# Mutations in a minibinder against RimI

The target is ribosomal protein S18 acetylase RimI from Bacteroidota.

Target sequence: MKQSQLSLSYSQCQASDLDALVQISQDTFRAAFEKDNDPKDFEAYMSSAFNKVRLSEELGNADSLFYFVLEDNHLVGYFKLNLGEAQTDVKDPNAMELERIYVQSSHQGKGIGAAMLHKVVALARNRALDYLWLGVWERNPGAIRFYERYGFQKFGTHPYYIGKDKQTDWLLRLDL

Starting binder sequence: MSEEVEEMFKETLEEFMKLFEEFGDSPNTQKLRMWREFLKVVSELQDKLSDETLMRLLEMILRGLRRAGEELKAQ

The two are predicted to dock like this:
């Protein structure tokens, strides 16, 4: 018999949470990186100039909302929501973007991602917004199927480049 | 940006795409996706970094992708 039900709590991040946010946002990447590379070189690039400064600016923006996700008072993930001009595309004042959703690798496969998505939908409805949207890489059919199962539908695309190679995200939305 | 850096971007992206095609439906692809996000960041910074620095970062990403692929094959 399963001993427990999934019991999550959600805490909106504040500026004082910057170090914890940086650490969790890089968790999987740092662990993989440390196996083959001098971690001082990587941390110098990511921590000093780009990631920490960017997260600090985002935390200071009232339209960028970060939430920690906890299970039994243990941090198991986070997500980032964007409103207004903080949205990475669209910029519709009646929409919310789910930009980042992360579950720690040791806690994957427990339905935490789905629970987080339900919480995000509830947050958007509580703000009386018209829709929740996100971008998903067009060549990621598993993620596309996941969101389509929750009622998201494609409404646009967003191009970007890796080097000179053009890449495309689908923009998916869920009407609220 | 030199031809060498352009080729390294292409090689690194191709390695990611190959691994994602093989393992993309696995529940354990978060490491692959995180390396892709880092590749996107390096691409966004390309005009602010020297070719030497870009090559170093791309080589690090390529090694990270190959390691993640080995871990996925072992599972």
């Amino acid at each position: 018999m399963k001993q427990s039900q999934l019991s999550l709590s959600y805490s909106q991040c504040q500026a004082s949470d910057l170090d914890a946010l940086v650490q969790i946002s890089q968790d999987t990447f740092r662990a993989a990186f440390e196996k083959d590379n001098d971690p001082k070189d990587f941390e110098a690039y990511m921590s000093s100039a780009f990631n920490k400064v960017r997260l600090s600016e985002e935390l200071g923006n009232a339209d960028s909302l970060f939430y920690f996700v906890l299970e039994d008072n243990h941090l198991v993930g986070y997500f980032k929501l964007n409103l207004g001009e903080a949205q990475t595309d669209v910029k519709d004042p009646n929409a919310m973007e789910l930009e980042r959703i992360y579950v720690q690798s040791s806690h994957q496969g427990k339905g935490i991602g789905a629970a987080m998505l339900h919480k995000v939908v509830a947050l958007a409805r509580n703000r009386a917004l018209d829709y929740l949207w996100l971008g998903v890489w067009e060549r990621n059919p598993g993620a596309i199927r996941f969101y389509e199962r929750y009622g998201f539908q494609k409404f646009g695309t967003h191009p970007y480049y890796i080097g000179k190679d053009k890449q495309t995200d689908w923009l998916l939305r869920l009407d609220l | 940006m030199s031809e060498e850096v352009e080729e390294m971007f292409k090689e690194t992206l191709e390695e990611f795409m190959k691994l994602f095609e093989e393992f993309g439906d696995s529940p354990n692809t978060q490491k692959l996706r995180m390396w892709r996000e880092f590749l996107k960041v390096v691409s966004e910074l390309q005009d602010k970094l020297s070719d030497e620095t870009l090559m170093r970062l791309l080589e690090m990403i390529l090694r990270g992708l190959r390691r993640a692929g080995e871990e996925l094959k072992a599972q």

All structures and effects on binding described here are computed by a prediction model, not measured in a laboratory.

## 1. K40T

What happens when threonine replaces Lys40 in the binder's second helix?

Result: K40T is computed to be unfavorable, so the starting design remains the incumbent, the best so far. Lys40 lies against target Tyr160 and Ile162, which a short, branched threonine may struggle to reach. The mutant cannot be placed reliably, so its contacts are unknown.

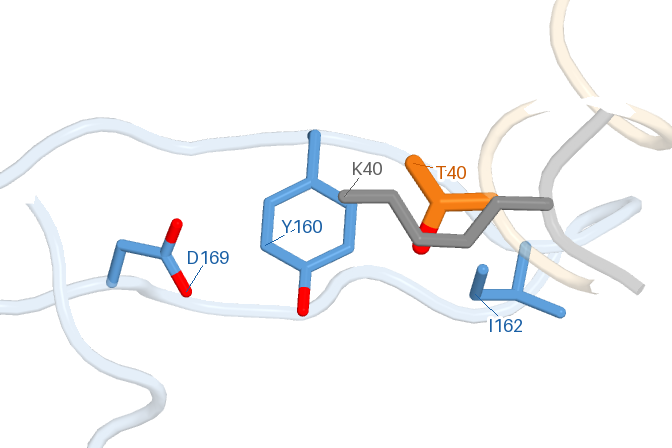
K40T near target Tyr160, Ile162 and Asp169, with the old side chain gray, the new one orange and target residues blue. In every panel, a dashed line is a polar contact in that particular model; a bond that most other predictions lack is treated as absent in the text.

## 2. L49F

How does phenylalanine compare with leucine at binder loop position 49?

Result: L49F comes out ahead in the prediction and becomes the incumbent. Neither side chain touches the target consistently in this comparison, so the contacts do not explain the gain.

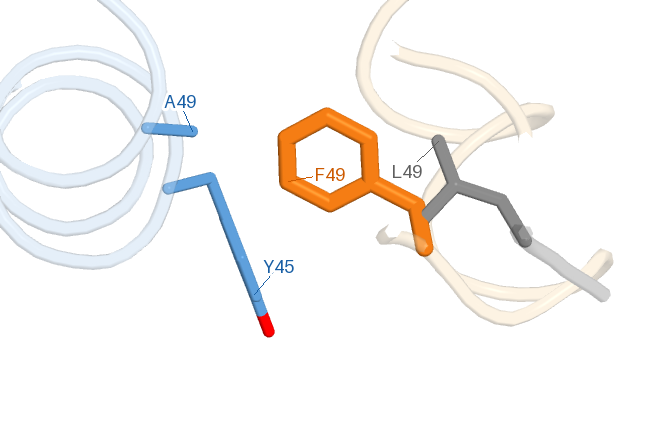
L49F with target Tyr45 and Ala49.

## 3. K40Y

What does tyrosine do in place of binder Lys40?

Result: K40Y leaves predicted binding about the same and is not kept. The incumbent's lysine touches target Tyr160, while tyrosine also reaches Ile162. Binder Arg36 gains a hydrogen bond to target Gln167, but binder Phe9 and Leu13 each lose some packing. Together with K40T, this suggests that reach matters more here than charge.

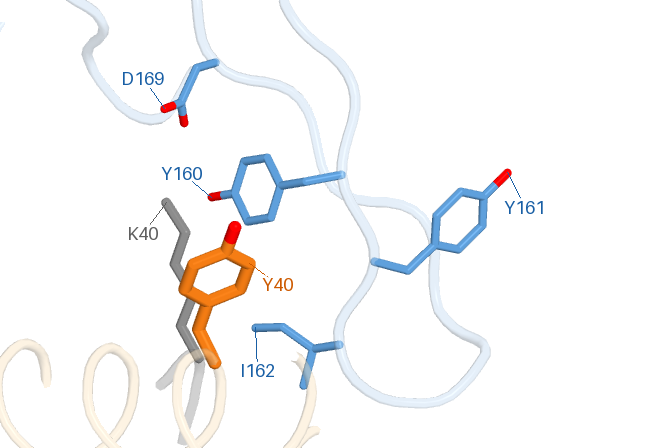
K40Y with target Tyr160, Tyr161, Ile162 and Asp169.

## 4. E6Q

What follows from neutralizing Glu6 in the binder's first helix?

Result: E6Q ties in the prediction, and Glu6 stays. Glutamine loses the salt bridge to target Lys164 but still rests against it, hydrogen-bonds to its backbone and touches neighboring Gly163. These interactions may offset the lost charge pair.

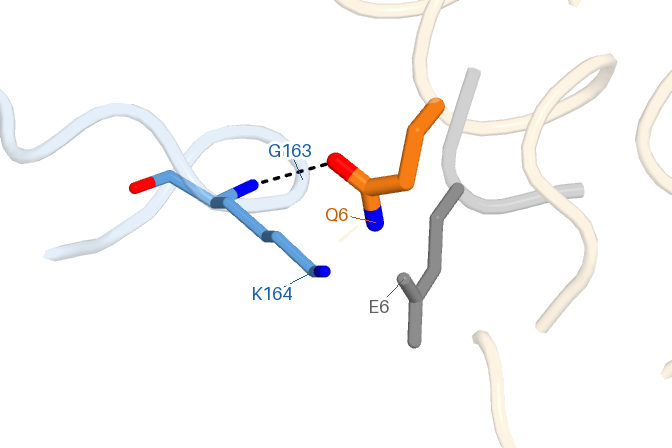
E6Q beside target Gly163 and Lys164.

## 5. R36F

How does the binder fare with phenylalanine replacing Arg36 in its second helix?

Result: The R36F mutant is predicted to bind more tightly and takes over as incumbent. Arginine lies against target Trp137 and hydrogen-bonds to Tyr160, whereas phenylalanine meets target Ile162. A nonpolar ring plausibly suits this largely hydrophobic patch better than a charge that is costly to remove from water.

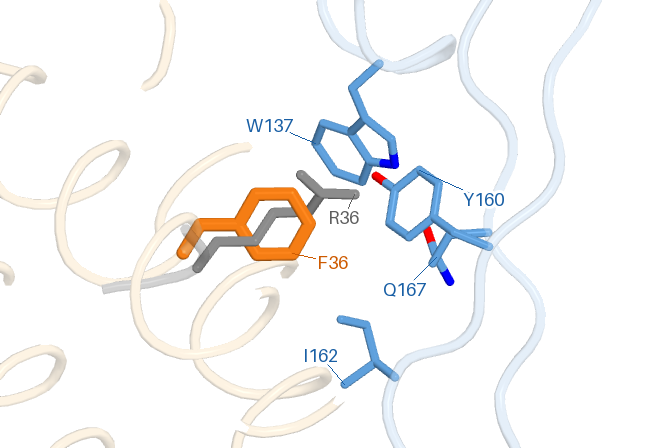
R36F among target Trp137, Tyr160, Ile162 and Gln167.

## 6. R67K

Does it matter whether arginine or lysine occupies position 67 in the binder's third helix?

Result: R67K is computed to be neutral, so Arg67 remains. Both residues form a salt bridge with target Asp36, which probably explains the tie. Lysine's added contact with target Ala32 brings no evident benefit.

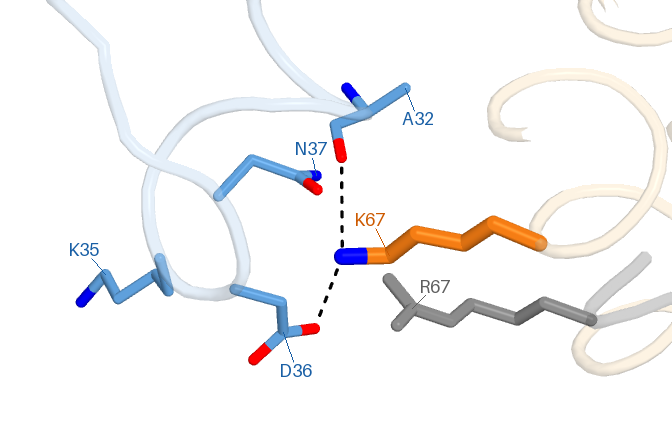
R67K with target Ala32, Lys35, Asp36 and Asn37.

## 7. R33V

What is the effect of exchanging Arg33 for valine in the binder's second helix?

Result: R33V is level with the incumbent by the score and is set aside. Neither residue has a lasting contact with the target, which may explain the tolerance. Binder Phe38 and Val41 pick up target Phe50 without shifting the outcome.

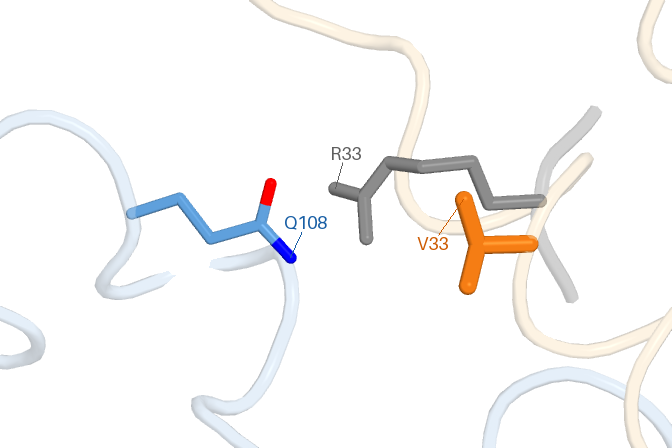
R33V with target Gln108.

## 8. M60I

How does branched isoleucine compare with flexible Met60 in the binder's third helix?

Result: M60I is expected to leave affinity about unchanged, and Met60 stays. Both side chains touch target Phe33, and isoleucine adds Tyr45. Either nonpolar residue seems adequate against this aromatic surface.

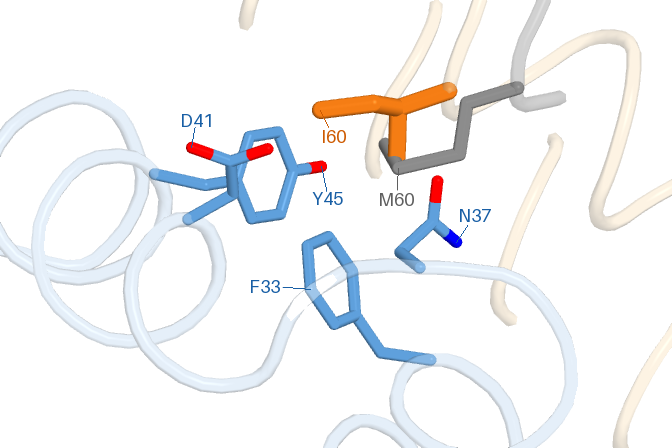
M60I among target Phe33, Asn37, Asp41 and Tyr45.

## 9. F16A

What happens when Phe16 in the binder's first helix is trimmed to alanine?

Result: F16A is expected to enhance affinity and is carried forward. Phenylalanine rests on target Trp137, which alanine only grazes. Binder Leu13 now reaches that tryptophan, binder Met17 meets target Arg139, and binder Lys40 forms a salt bridge with target Asp169, although binder Gln30 and Phe36 lose contacts. The bulky ring may have kept its neighbors from settling against the target.

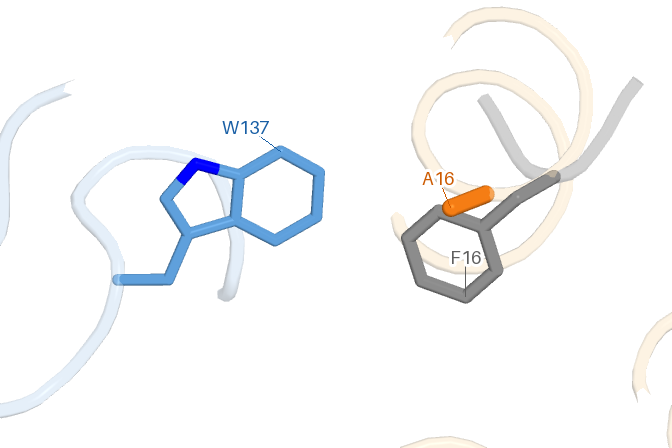
F16A beside target Trp137.

## 10. L13E

What does glutamate do in place of Leu13 in the binder's first helix?

Result: The L13E mutant is predicted to bind more weakly and is dropped. Leucine touches target Trp137, Ile162, Asp165 and Gln167. Glutamate hydrogen-bonds to Gln167, but loses Trp137 and brings its negative charge close to Asp165. Repulsion and lost nonpolar packing probably outweigh the new bond.

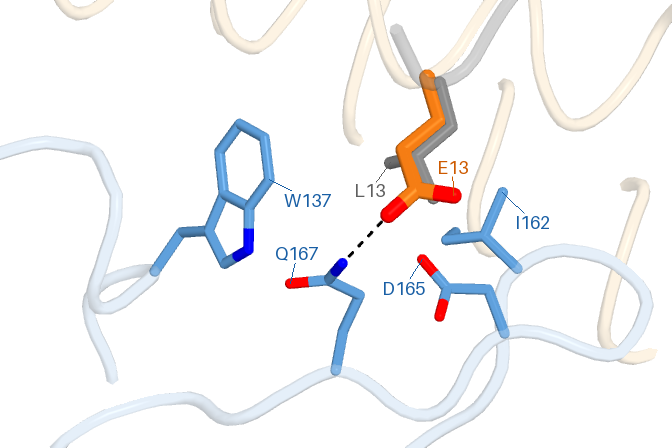
L13E among target Trp137, Ile162, Asp165 and Gln167.

## 11. K10R

How does arginine compare with Lys10 in the same binder helix?

Result: K10R makes no clear difference to the prediction, so Lys10 is retained. Both residues merely brush target Asp165, and a swap that preserves charge at the interface's edge presumably changes little.

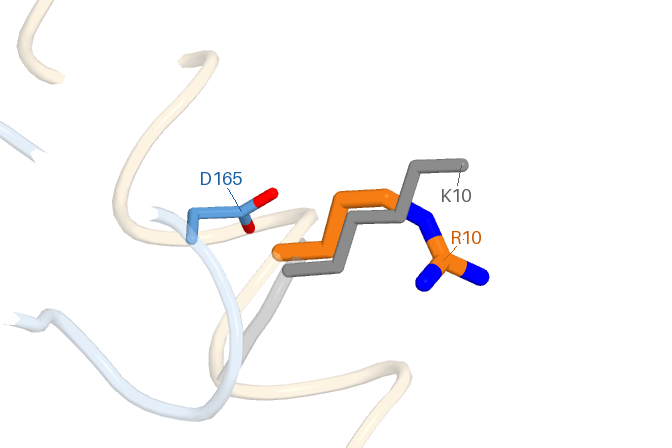
K10R near target Asp165.

## 12. V41G

What follows when glycine replaces Val41 in the binder's second helix?

Result: V41G is superior by the score and joins the incumbent. Valine hardly reaches target Arg54, and glycine only skims target Tyr45. However, binder Phe38 and Val42 now settle against Tyr45 as binder Arg56 leaves it, and binder Gln30 regains a hydrogen bond to target Gln108. Glycine usually destabilizes helices, but here it may permit a closer fit.

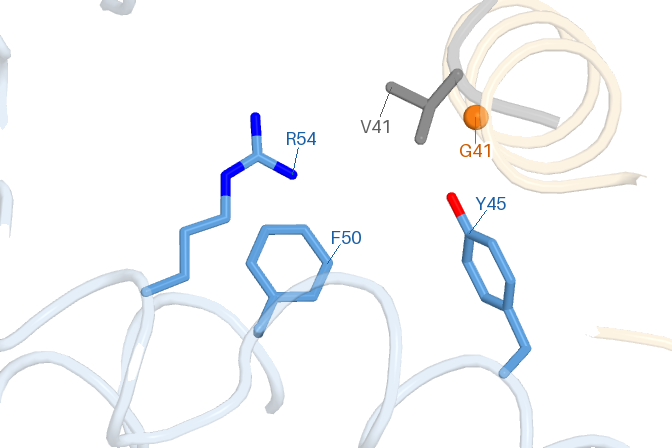
V41G with target Tyr45, Phe50 and Arg54.

## 13. F9N

How does the binder respond to asparagine in place of Phe9 in its first helix?

Result: F9N comes out far behind in the prediction, and Phe9 stays. The ring covers target Ile162 and Gly163, which the smaller, polar asparagine scarcely touches. Binder Met1 also loses target Lys164. The large drop suggests that Phe9 is a hydrophobic anchor.

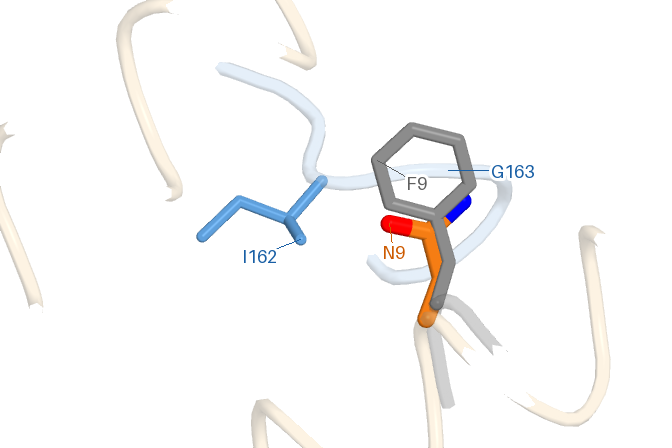
F9N beside target Ile162 and Gly163.

## 14. L39F

What is the effect of enlarging Leu39 to phenylalanine in the binder's second helix?

Result: L39F is expected to reduce affinity and is not adopted. Both residues contact target Ile162, but in the mutant binder Leu13 no longer does, and binder Arg67 loses its salt bridge to target Asp36. The ring may crowd a spot that leucine already fills.

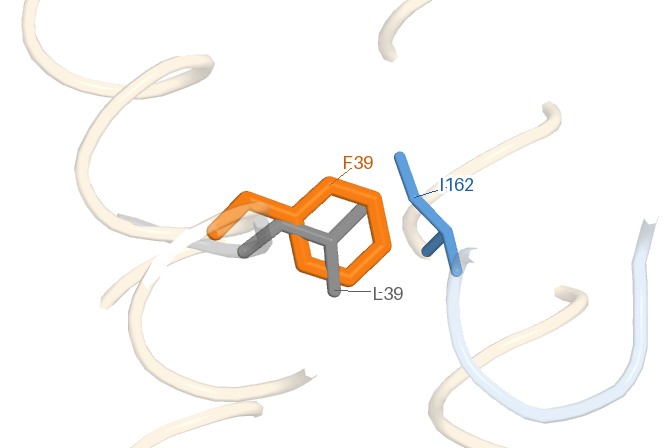
L39F beside target Ile162.

## 15. F38V

What happens when Phe38 in the same binder helix becomes valine?

Result: F38V finishes about even in the prediction, leaving the incumbent in place. Valine keeps target Phe29 and Tyr45 but gives up Phe33. New contacts, from binder Phe49 to target Ser48 and binder Arg67 to target Glu34, may compensate.

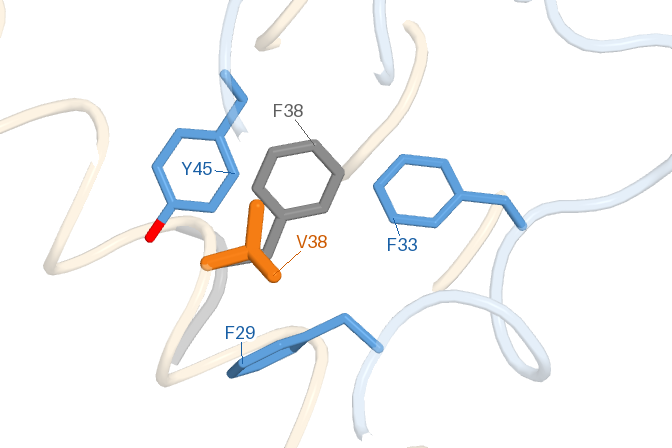
F38V among target Phe29, Phe33 and Tyr45.

## 16. T12V

Does replacing Thr12 with valine in the binder's first helix matter?

Result: T12V is computed to be roughly neutral and is not kept. The mutation trades a hydroxyl for a methyl group, and neither residue engages the target steadily, which probably accounts for the tie.

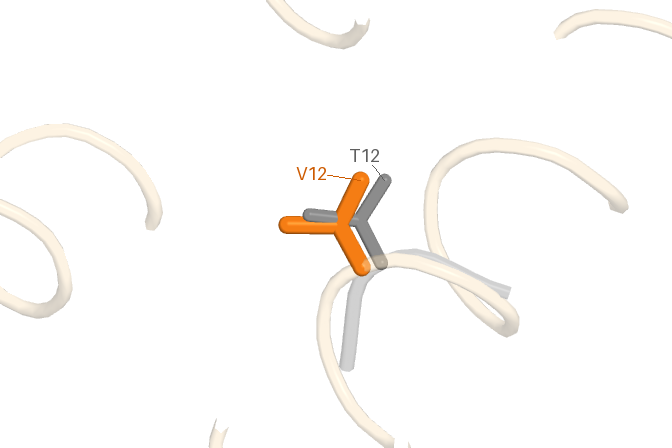
T12V, with no target residue near enough to draw.

## 17. F9D

What does aspartate do in place of binder Phe9?

Result: F9D is computed to be strongly unfavorable, and the incumbent stands. The mutant has no dependable modelled position, so its contacts cannot be read. As with F9N, the likely cause is the loss of nonpolar cover over target Ile162 and Gly163.

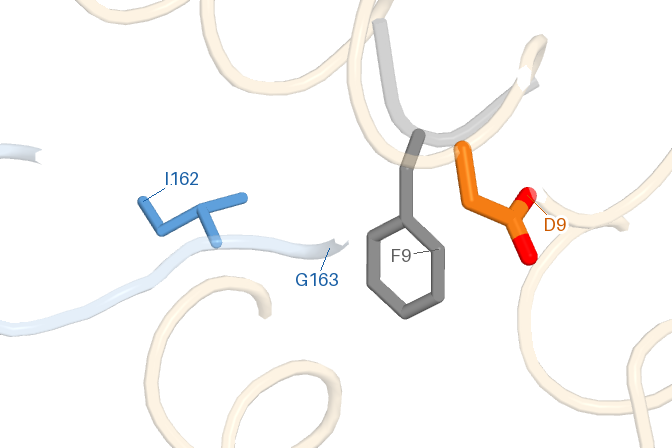
F9D overlaid on the earlier design's pose, with target Ile162 and Gly163.

## What the predictions favor

The best design of the series carries F16A/R36F/V41G/L49F. It is predicted to bind far more tightly than the start, and its interface is modelled with confidence.

Final binder sequence: MSEEVEEMFKETLEEAMKLFEEFGDSPNTQKLRMWFEFLKGVSELQDKFSDETLMRLLEMILRGLRRAGEELKAQ

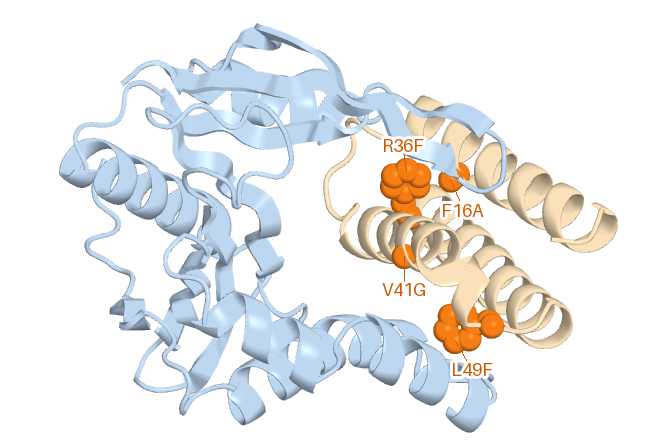
The final complex, with the target pale blue, the binder pale orange and side chains that differ from the start as orange spheres.

The predictions favor nonpolar packing around target Ile162 and Trp137. On the binder, that means phenylalanine at positions 9 and 36, leucine at 13 and 39, and a long side chain, lysine or tyrosine, at 40. Binder Met17 and Phe20 add cover over Trp137. A second patch, target Phe29, Phe33 and Tyr45, receives binder Met34, Trp35, Phe38 and Val42, with valine tolerated at 38. Phenylalanine is preferred to leucine at binder position 49, where it meets target Ala44 and Tyr45 in the final model. Small residues are favored at binder positions 16 and 41, perhaps because they let neighbors approach.

Polar contacts complete the modelled interface. Binder Glu6, Asp25, Arg56 and Arg67 pair with target Lys164, Arg145, Asp41 and Asp36, respectively, while binder Gln30, Ser43 and Arg63 supply hydrogen bonds. Of these positions only 6 and 67 are varied, and both accept a conservative swap.

The binder changes to avoid, according to the predictions, are above all a small polar or acidic residue at 9, then glutamate at 13 beside target Asp165, phenylalanine at 39 and threonine at 40.